Mutating a nanobody against an Acetobacteraceae ligase/dehydratase

The target was an Acetobacteraceae protein annotated as an acyl-CoA synthetase, AMP-(fatty) acid ligase / (3R)-hydroxymyristoyl-[ACP] dehydratase, and the sequence used may be one domain of it. The site comprised a helix, a neighbouring strand and nearby loops.

Target sequence: MTGASPAAAARTGRFAVPPDHPSLPGHFPGHPVVPGVVLLDAVFALAATNPAKLLRAKFAAPVGPGEEVEVAFEERAGNRLVFSCRCRGAVVLTGEFEAQESVA

Starting binder, a 117-residue nanobody: EVQLVESGGGLVQPGGSLTLSCAASGFIFILSLMAWYRQAPGKKRELVAYIGLFGNAKYMKSVKGRFTISRDNAKNSVYLQMNSLRAEDTAVYYCAALNLETLDSYWGQGTLVTVSS

Here is the predicted structure of the unmutated complex.
């Protein structure tokens, strides 16, 4: 174990999309996959700031209903935040957004 | 053309209530995160309330328990019910959207809420 930076330790959260979530279609009744926009919606529900602009998102692996996703946020210059999501230890989603709280 | 049109602002006494409405057009509402922001004179614009695609809501601490955000996807509308209003709630309130498919963001023109005796 290494010492965590204050930024890494301060900005984490968890979520799971329940099996009966309205976004989950009945089209694949054995093996549903959570849609990417639903994962992003859940990430932004955990964010401390409102996203003004989503700069990038990479979906590295599928996420199933009921699977717990751990989210970590890291601050960058210019009111940008990088986020990473892990499910069972593997990266499933990464991205970056700009927060609206900057003076415009 | 995209439009977010706020309504329902006005002058109200402390302890009173207002309902703000925001009617949206020109973009895909059901794929958009919706939010209310406010800006008081001399202050930075701040998030008031946020509602996700499926109704999950988040509030700034000073309004939690007094304000309720909701959305009606059939009417392409988002609402802010403001109860127990205080002088510090005086601000221009802005409706905002972030479309999660296109990554576009949109802002309304704002509606003024004044809380004064």
């Amino acid at each position: 174990m290494t010492g965590a930076s204050p930024a890494a330790a301060a900005r984490t959260g968890r979520f799971a999309v329940p099996p009966d979530h309205p976004s989950l279609p009945g089209h694949f009744p054995g093996h549903p996959v959570v849609p990417g926009v639903v994962l992003l919606d859940a990430v932004f529900a955990l964010a401390a700031t409102n996203p003004a602009k989503l700069l990038r998102a990479k979906f590295a692996a599928p996420v199933g209903p009921g699977e717990e996703v751990e989210v970590a946020f890291e601050e960058r210059a210019g009111n940008r935040l990088v986020f990473s999501c892990r499910c069972r230890g593997a990266v499933v989603l990464t991205g970056e957004f700009e927060a609206q709280e900057s003076v415009a | 053309e995209v439009q977010l049109v706020e309504s329902g602002g006005g002058l109200v006494q402390p302890g009173g209530s207002l309902t703000l409405s925001c009617a949206a057009s020109g973009f895909i509402f059901i794929l958009s995160l919706m939010a209310w922001y406010r800006q008081a004179p001399g202050k930075k614009r701040e998030l008031v309330a946020y509602i996700g695609l499926f109704g999950n809501a988040k509030y700034m601490k000073s309004v939690k328990g007094r304000f309720t955000i909701s959305r009606d996807n059939a009417k392409n509308s988002v609402y802010l019910q403001m109860n127990s209003l205080r002088a510090e709630d005086t601000a221009v309130y802005y409706c905002a959207a972030l479309n999660l498919e296109t990554l576009d963001s949109y802002w309304g023109q704002g509606t003024l809420v004044t809380v004064s005796s």

Nothing was measured: the structures were predicted, and every statement about binding was inferred from them. Numbering is sequential along each chain and follows no antibody scheme. Residues belong to the binder unless marked as the target's.

At the start, Leu33 in CDR1, Leu53 and Lys58 in CDR2, and Leu100 in CDR3 met the target helix, while Phe54 reached a loop and Leu103 the strand. Each mutant was made from, and compared with, the best design so far, called the parent.

1. G52H and K58M, both in CDR2, gave a predicted loss. Gly52 had grazed target Asp41, and Lys58 had hydrogen-bonded to the backbone of target Phe44, Ala45 and Ala47. The mutant could not be placed reliably. Methionine cannot replace those bonds, and histidine may have crowded the helix, so either could have been responsible.

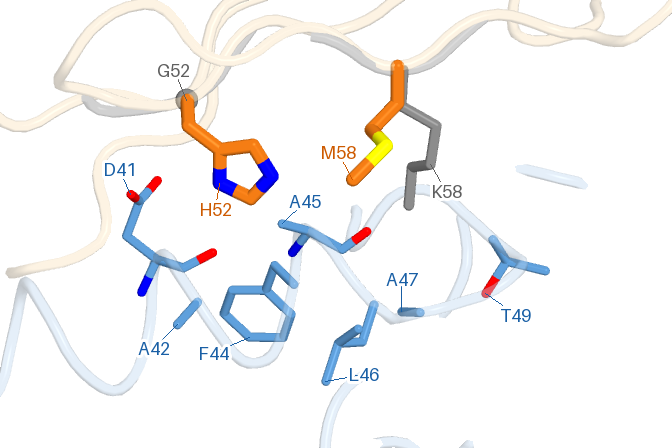
G52H and K58M overlaid on the parent's pose near target Asp41, Phe44, Ala45 and Ala47, with old side chains gray, new ones orange and target residues blue. Dashes in these pictures mark polar contacts in a single prediction; the text goes by what most predictions agree on, which may be fewer bonds.

2. L53H in CDR2 made predicted affinity far lower. Leu53 had rested against target Val37 and Asp41, with a backbone hydrogen bond to the latter. No trustworthy pose emerged with histidine, whose polar ring was probably a poor substitute for an aliphatic side chain beside valine.

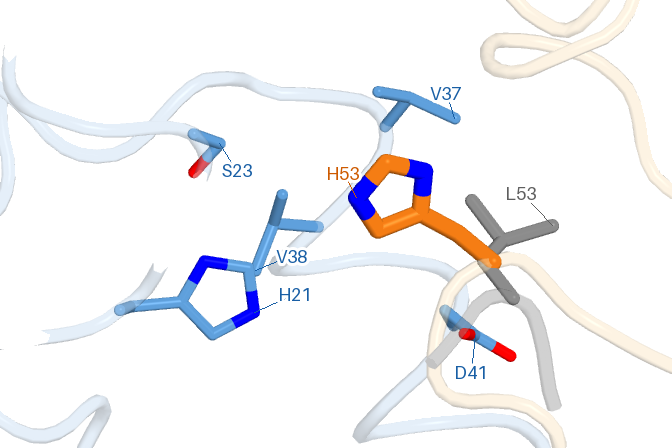
L53H beside target Val37, Val38 and Asp41.

3. The mutant with F54Y, K58I and L103W underperformed in silico. In the parent, Phe54 lay against target His21, Pro22 and Val38, Lys58 bonded to the end of the helix, and Leu103 met target Leu54. The new contacts were uncertain. Losing the lysine's amine was a plausible cost, although the added hydroxyl or bulky tryptophan could also have interfered.

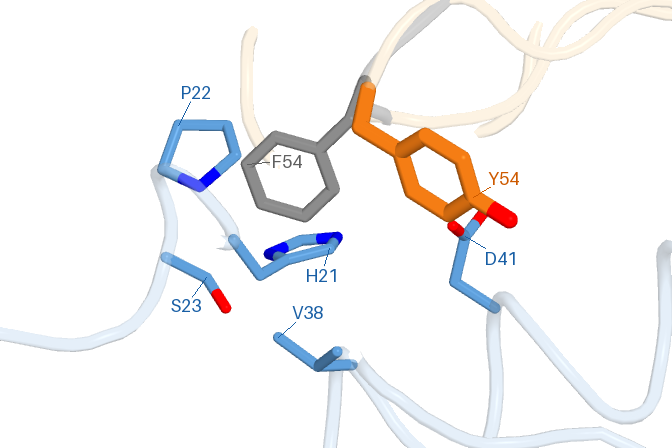
F54Y overlaid on the parent's pose near target His21, Pro22 and Val38.

4. L31N in CDR1 gave a predicted gain, and this mutant became the parent. Leu31 had made no steady contact, whereas Asn31 packed against target Val37. The smaller, polar side chain may have suited this edge of the interface better. The gain came even though framework Tyr37 lost its hydrogen bond to target Asn50.

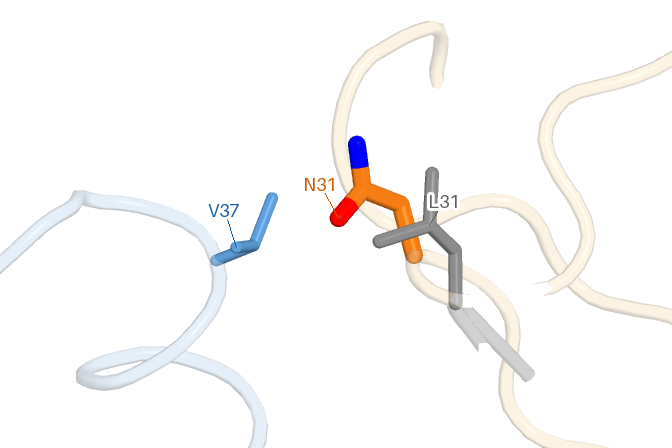
L31N beside target Val37.

5. With L53Y, Y59S and L98F, the nanobody was far less likely to bind, by the model. Leu53 had sat on the helix and Leu98 in CDR3 on target Pro51, Lys53 and Leu54, while Tyr59 in CDR2 had no lasting contact. The mutant's placement was unresolved, but larger rings may have overfilled either leucine's space.

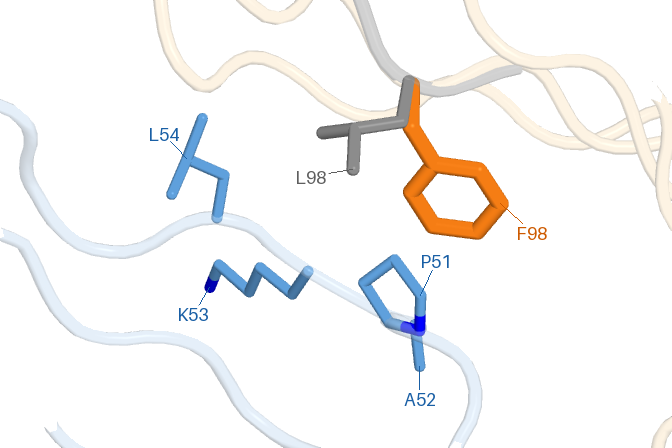
L98F overlaid on the parent's pose near target Pro51, Lys53 and Leu54.

6. L100F in CDR3 lowered predicted affinity. Like leucine, phenylalanine contacted target Val37, Leu40, Asp41 and Phe44. Elsewhere, Tyr50 gained packing against target Pro51, but Tyr37, Lys58 and Leu98 lost theirs against target Gln100, Ala45 and Pro51, respectively. Accommodating the ring may have shifted the rest of the interface.

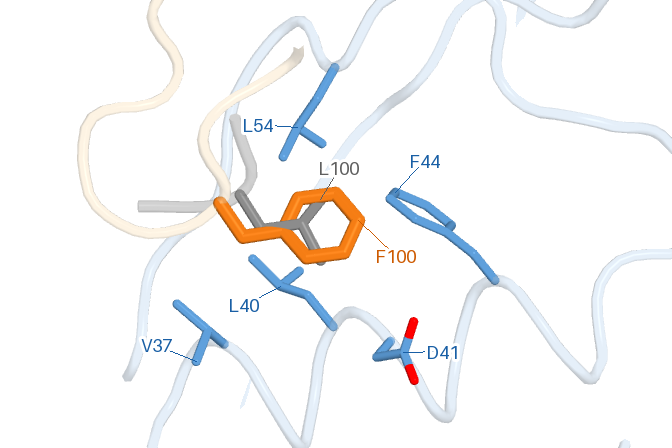
L100F among target Val37, Leu40, Asp41 and Phe44.

7. L53F produced a large predicted loss. Leucine's fit against target Val37 and Asp41 gave way to an uncertain pose. Since nonpolar phenylalanine fared badly, as histidine had, shape probably mattered here as well as hydrophobicity.

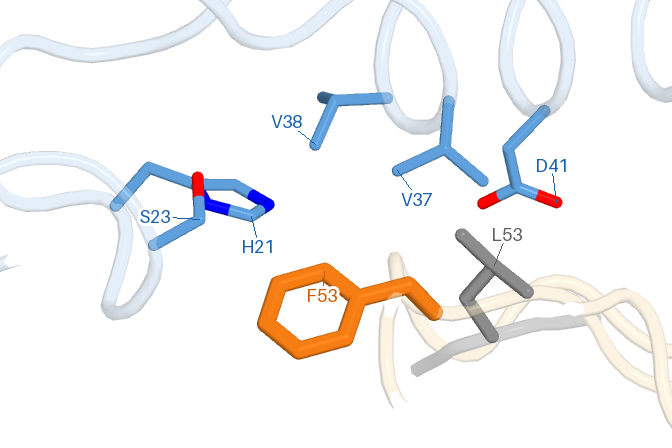
L53F beside target Val37, Val38 and Asp41.

8. Y50K with N56F, both in CDR2, underperformed by a wide margin in silico. Tyr50 had bonded to the backbone of target Phe44 and leaned on target Asn50, while Asn56 only brushed target Ala45. Without a dependable pose the cause stayed open. An extra positive charge near Lys58 and a bulky ring at 56 were both candidates.

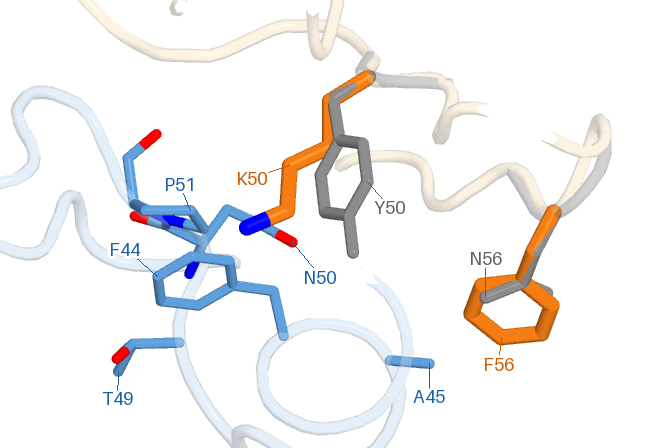
Y50K and N56F overlaid on the parent's pose near target Phe44, Ala45 and Asn50.

9. L33A, L103R and S105N together made binding less likely, by the model. Ala33 lost leucine's contact with target Phe44. Arg103 still met target Leu54 and added a bond to the backbone of target Leu55, while position 105 in CDR3 remained marginal. Leu47 and Lys58 gained hydrogen bonds and Tyr50 gained packing, but Tyr37 and Leu98 lost packing. Uncovering the target's phenylalanine may have outweighed the new bonds.

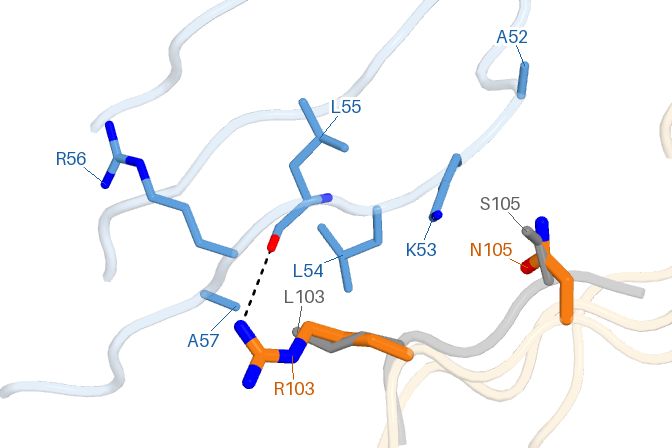
L103R and S105N along target Ala52 to Ala57.

10. After G52A and L100Q, predicted affinity was far lower. Gly52 had skimmed target Asp41, and Leu100 had covered the largely nonpolar helix face at target Val37, Leu40 and Phe44. The model settled on no clear arrangement. Burying a polar amide there would probably be costly, though the added methyl at 52 could have contributed.

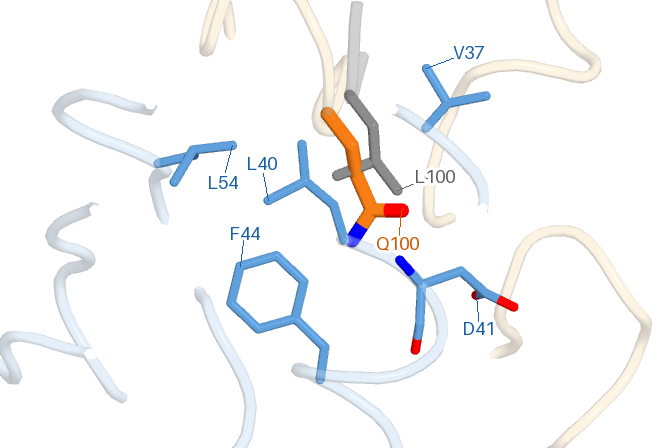
L100Q overlaid on the parent's pose near target Val37, Leu40, Asp41 and Phe44.

11. The mutant with Y50L, N56E and L103A outperformed the parent in silico and replaced it. Leu50 gave up tyrosine's hydrogen bond and only brushed target Asn50 and Pro51. Glu56, like asparagine, scarcely reached target Ala45. Ala103 kept contact with target Leu54 but left target Arg56, and Ser105 gained a bond to the backbone of target Ala52. Smaller side chains may have let CDR3 settle against the strand, but no mutation was tested alone.

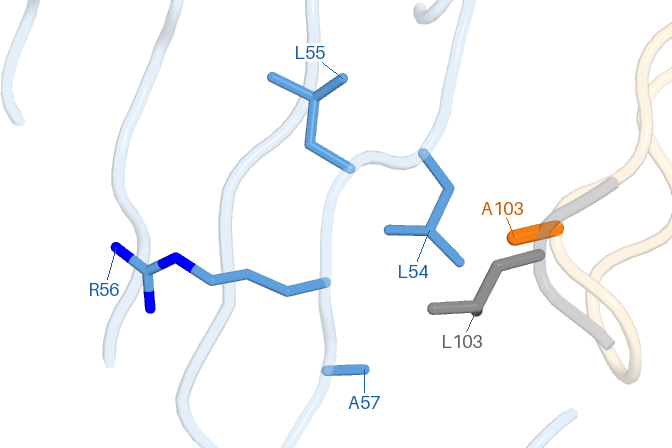
L103A beside target Leu54 and Arg56.

12. I28T and S105N raised predicted affinity, and both were carried forward. Position 28 in CDR1 had no steady contact before or after, and Asn105 bonded to the backbone of target Ala52 as serine had. The contacts did not explain the gain.

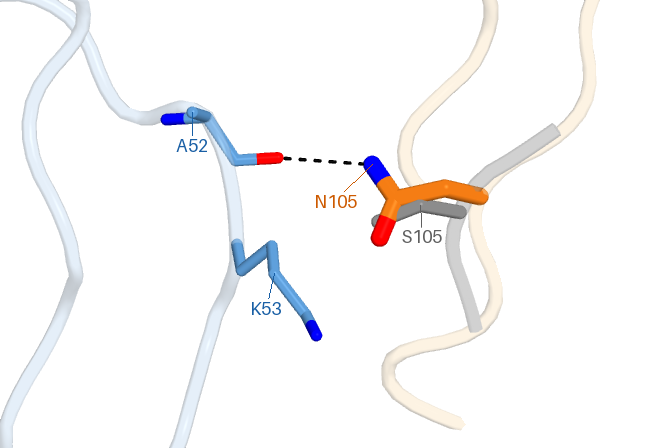
S105N beside target Ala52 and Lys53.

13. L50Y, E101D and A103M left predicted affinity about level, so the parent stayed. Tyr50 packed against target Asn50 again, Asp101 in CDR3 made fuller contact with target Val37, and Met103 reached target Arg56 as well as target Leu54. Lys58 also gained a bond to the backbone of target Ala45. These added contacts brought no evident benefit.

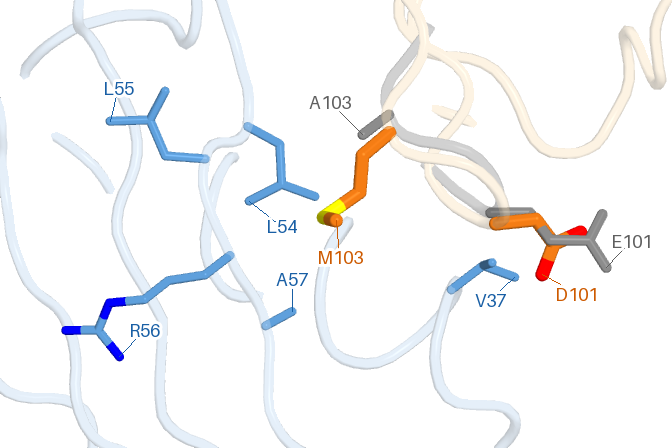
E101D and A103M near target Val37, Leu54 and Arg56.

14. L53P, F54S and N105D brought a large predicted loss. In the parent, Leu53 held the helix, Phe54 covered target His21, Pro22, Ser23 and Val38, and Asn105 bonded to the strand. No reliable complex was obtained. Each change was a plausible cause: proline constrains the backbone and lacks an amide hydrogen, serine removes the aromatic surface, and aspartate's side chain cannot ordinarily donate a hydrogen bond.

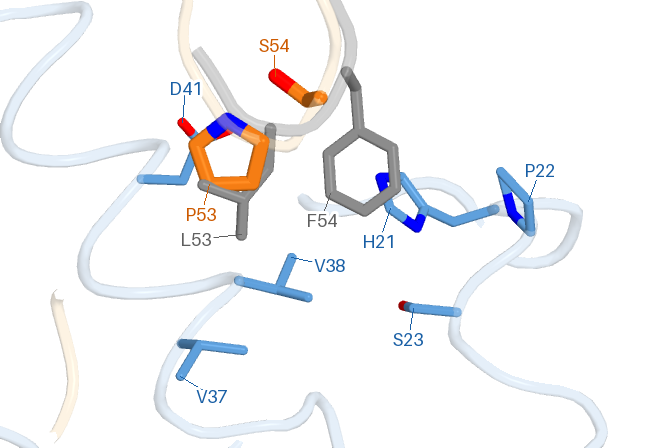
L53P and F54S overlaid on the parent's pose near target His21, Pro22, Val37 and Asp41.

15. L100I made the nanobody much less likely to bind, by the model. Isoleucine kept contact with target Val37 and Leu40 but lost target Asp41 and Phe44. Although the same size as leucine, it branches closer to the backbone, which apparently kept it from spanning the helix face.

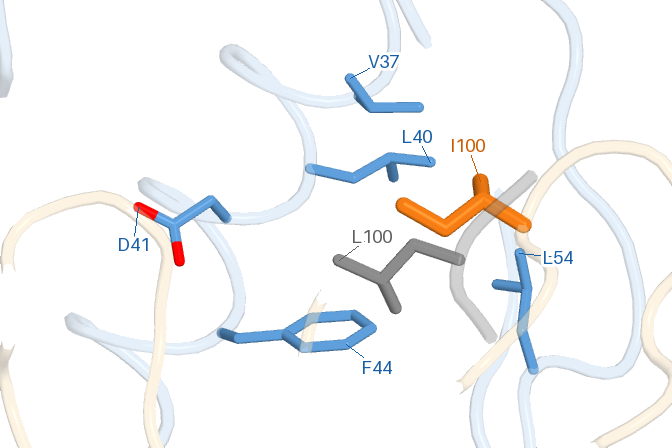
L100I among target Val37, Leu40, Asp41 and Phe44.

16. The combination of N31G, E56R and N105R underperformed heavily in silico. Gly31 lost the contact with target Val37. Arg56 packed against target Ala45, and Arg105 kept the bond to target Ala52 while adding packing there. A looser CDR1 or the shift toward positive charge may have hurt, but the contacts alone did not account for so large a drop.

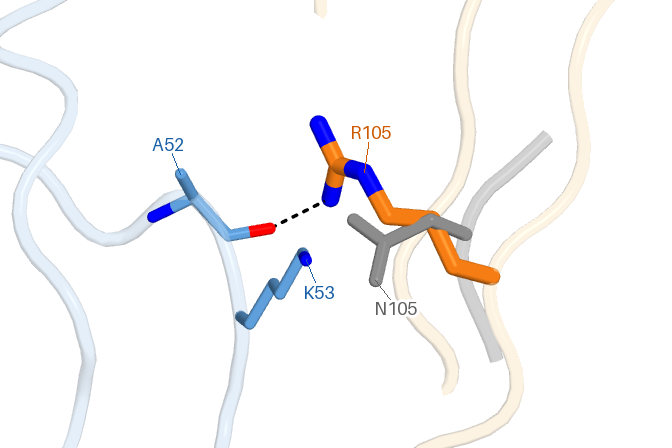
N105R beside target Ala52 and Lys53.

The best design was mutant 12, which carried I28T, L31N, Y50L, N56E, L103A and S105N. Its predicted affinity was far higher than the starting nanobody's, and its interface was modelled with confidence.

Final sequence: EVQLVESGGGLVQPGGSLTLSCAASGFTFINSLMAWYRQAPGKKRELVALIGLFGEAKYMKSVKGRFTISRDNAKNSVYLQMNSLRAEDTAVYYCAALNLETADNYWGQGTLVTVSS

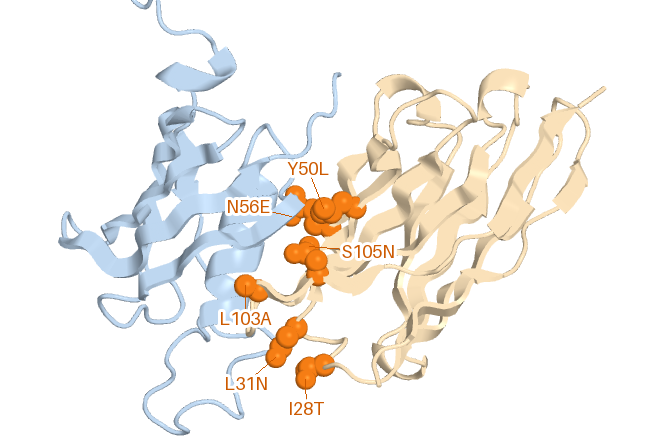
The final complex, with the target pale blue, the binder pale orange and side chains that differ from the start as orange spheres.

The predictions favored leucine at binder positions 53 and 100, against the target helix around Val37 and Asp41. This had the firmest support, since single changes to histidine or phenylalanine at 53, and to phenylalanine or isoleucine at 100, all gave predicted losses. Asparagine at 31, also beside target Val37, was the only gain traced to one mutation.

Evidence from combined mutations was less direct. It favored keeping a sizeable nonpolar residue at 33 over target Phe44, phenylalanine at 54 against the target's His21 loop, leucine at 98 on target Pro51, and lysine at 58 to donate hydrogen bonds at the helix's end. Along the strand, alanine sufficed at 103, and a small neutral donor at 105 reached the backbone of target Ala52. The modelled results argued against rings at 53, against added bulk, beta branching or probably polarity at 100, and against assuming that more contacts at the edge would mean higher predicted affinity.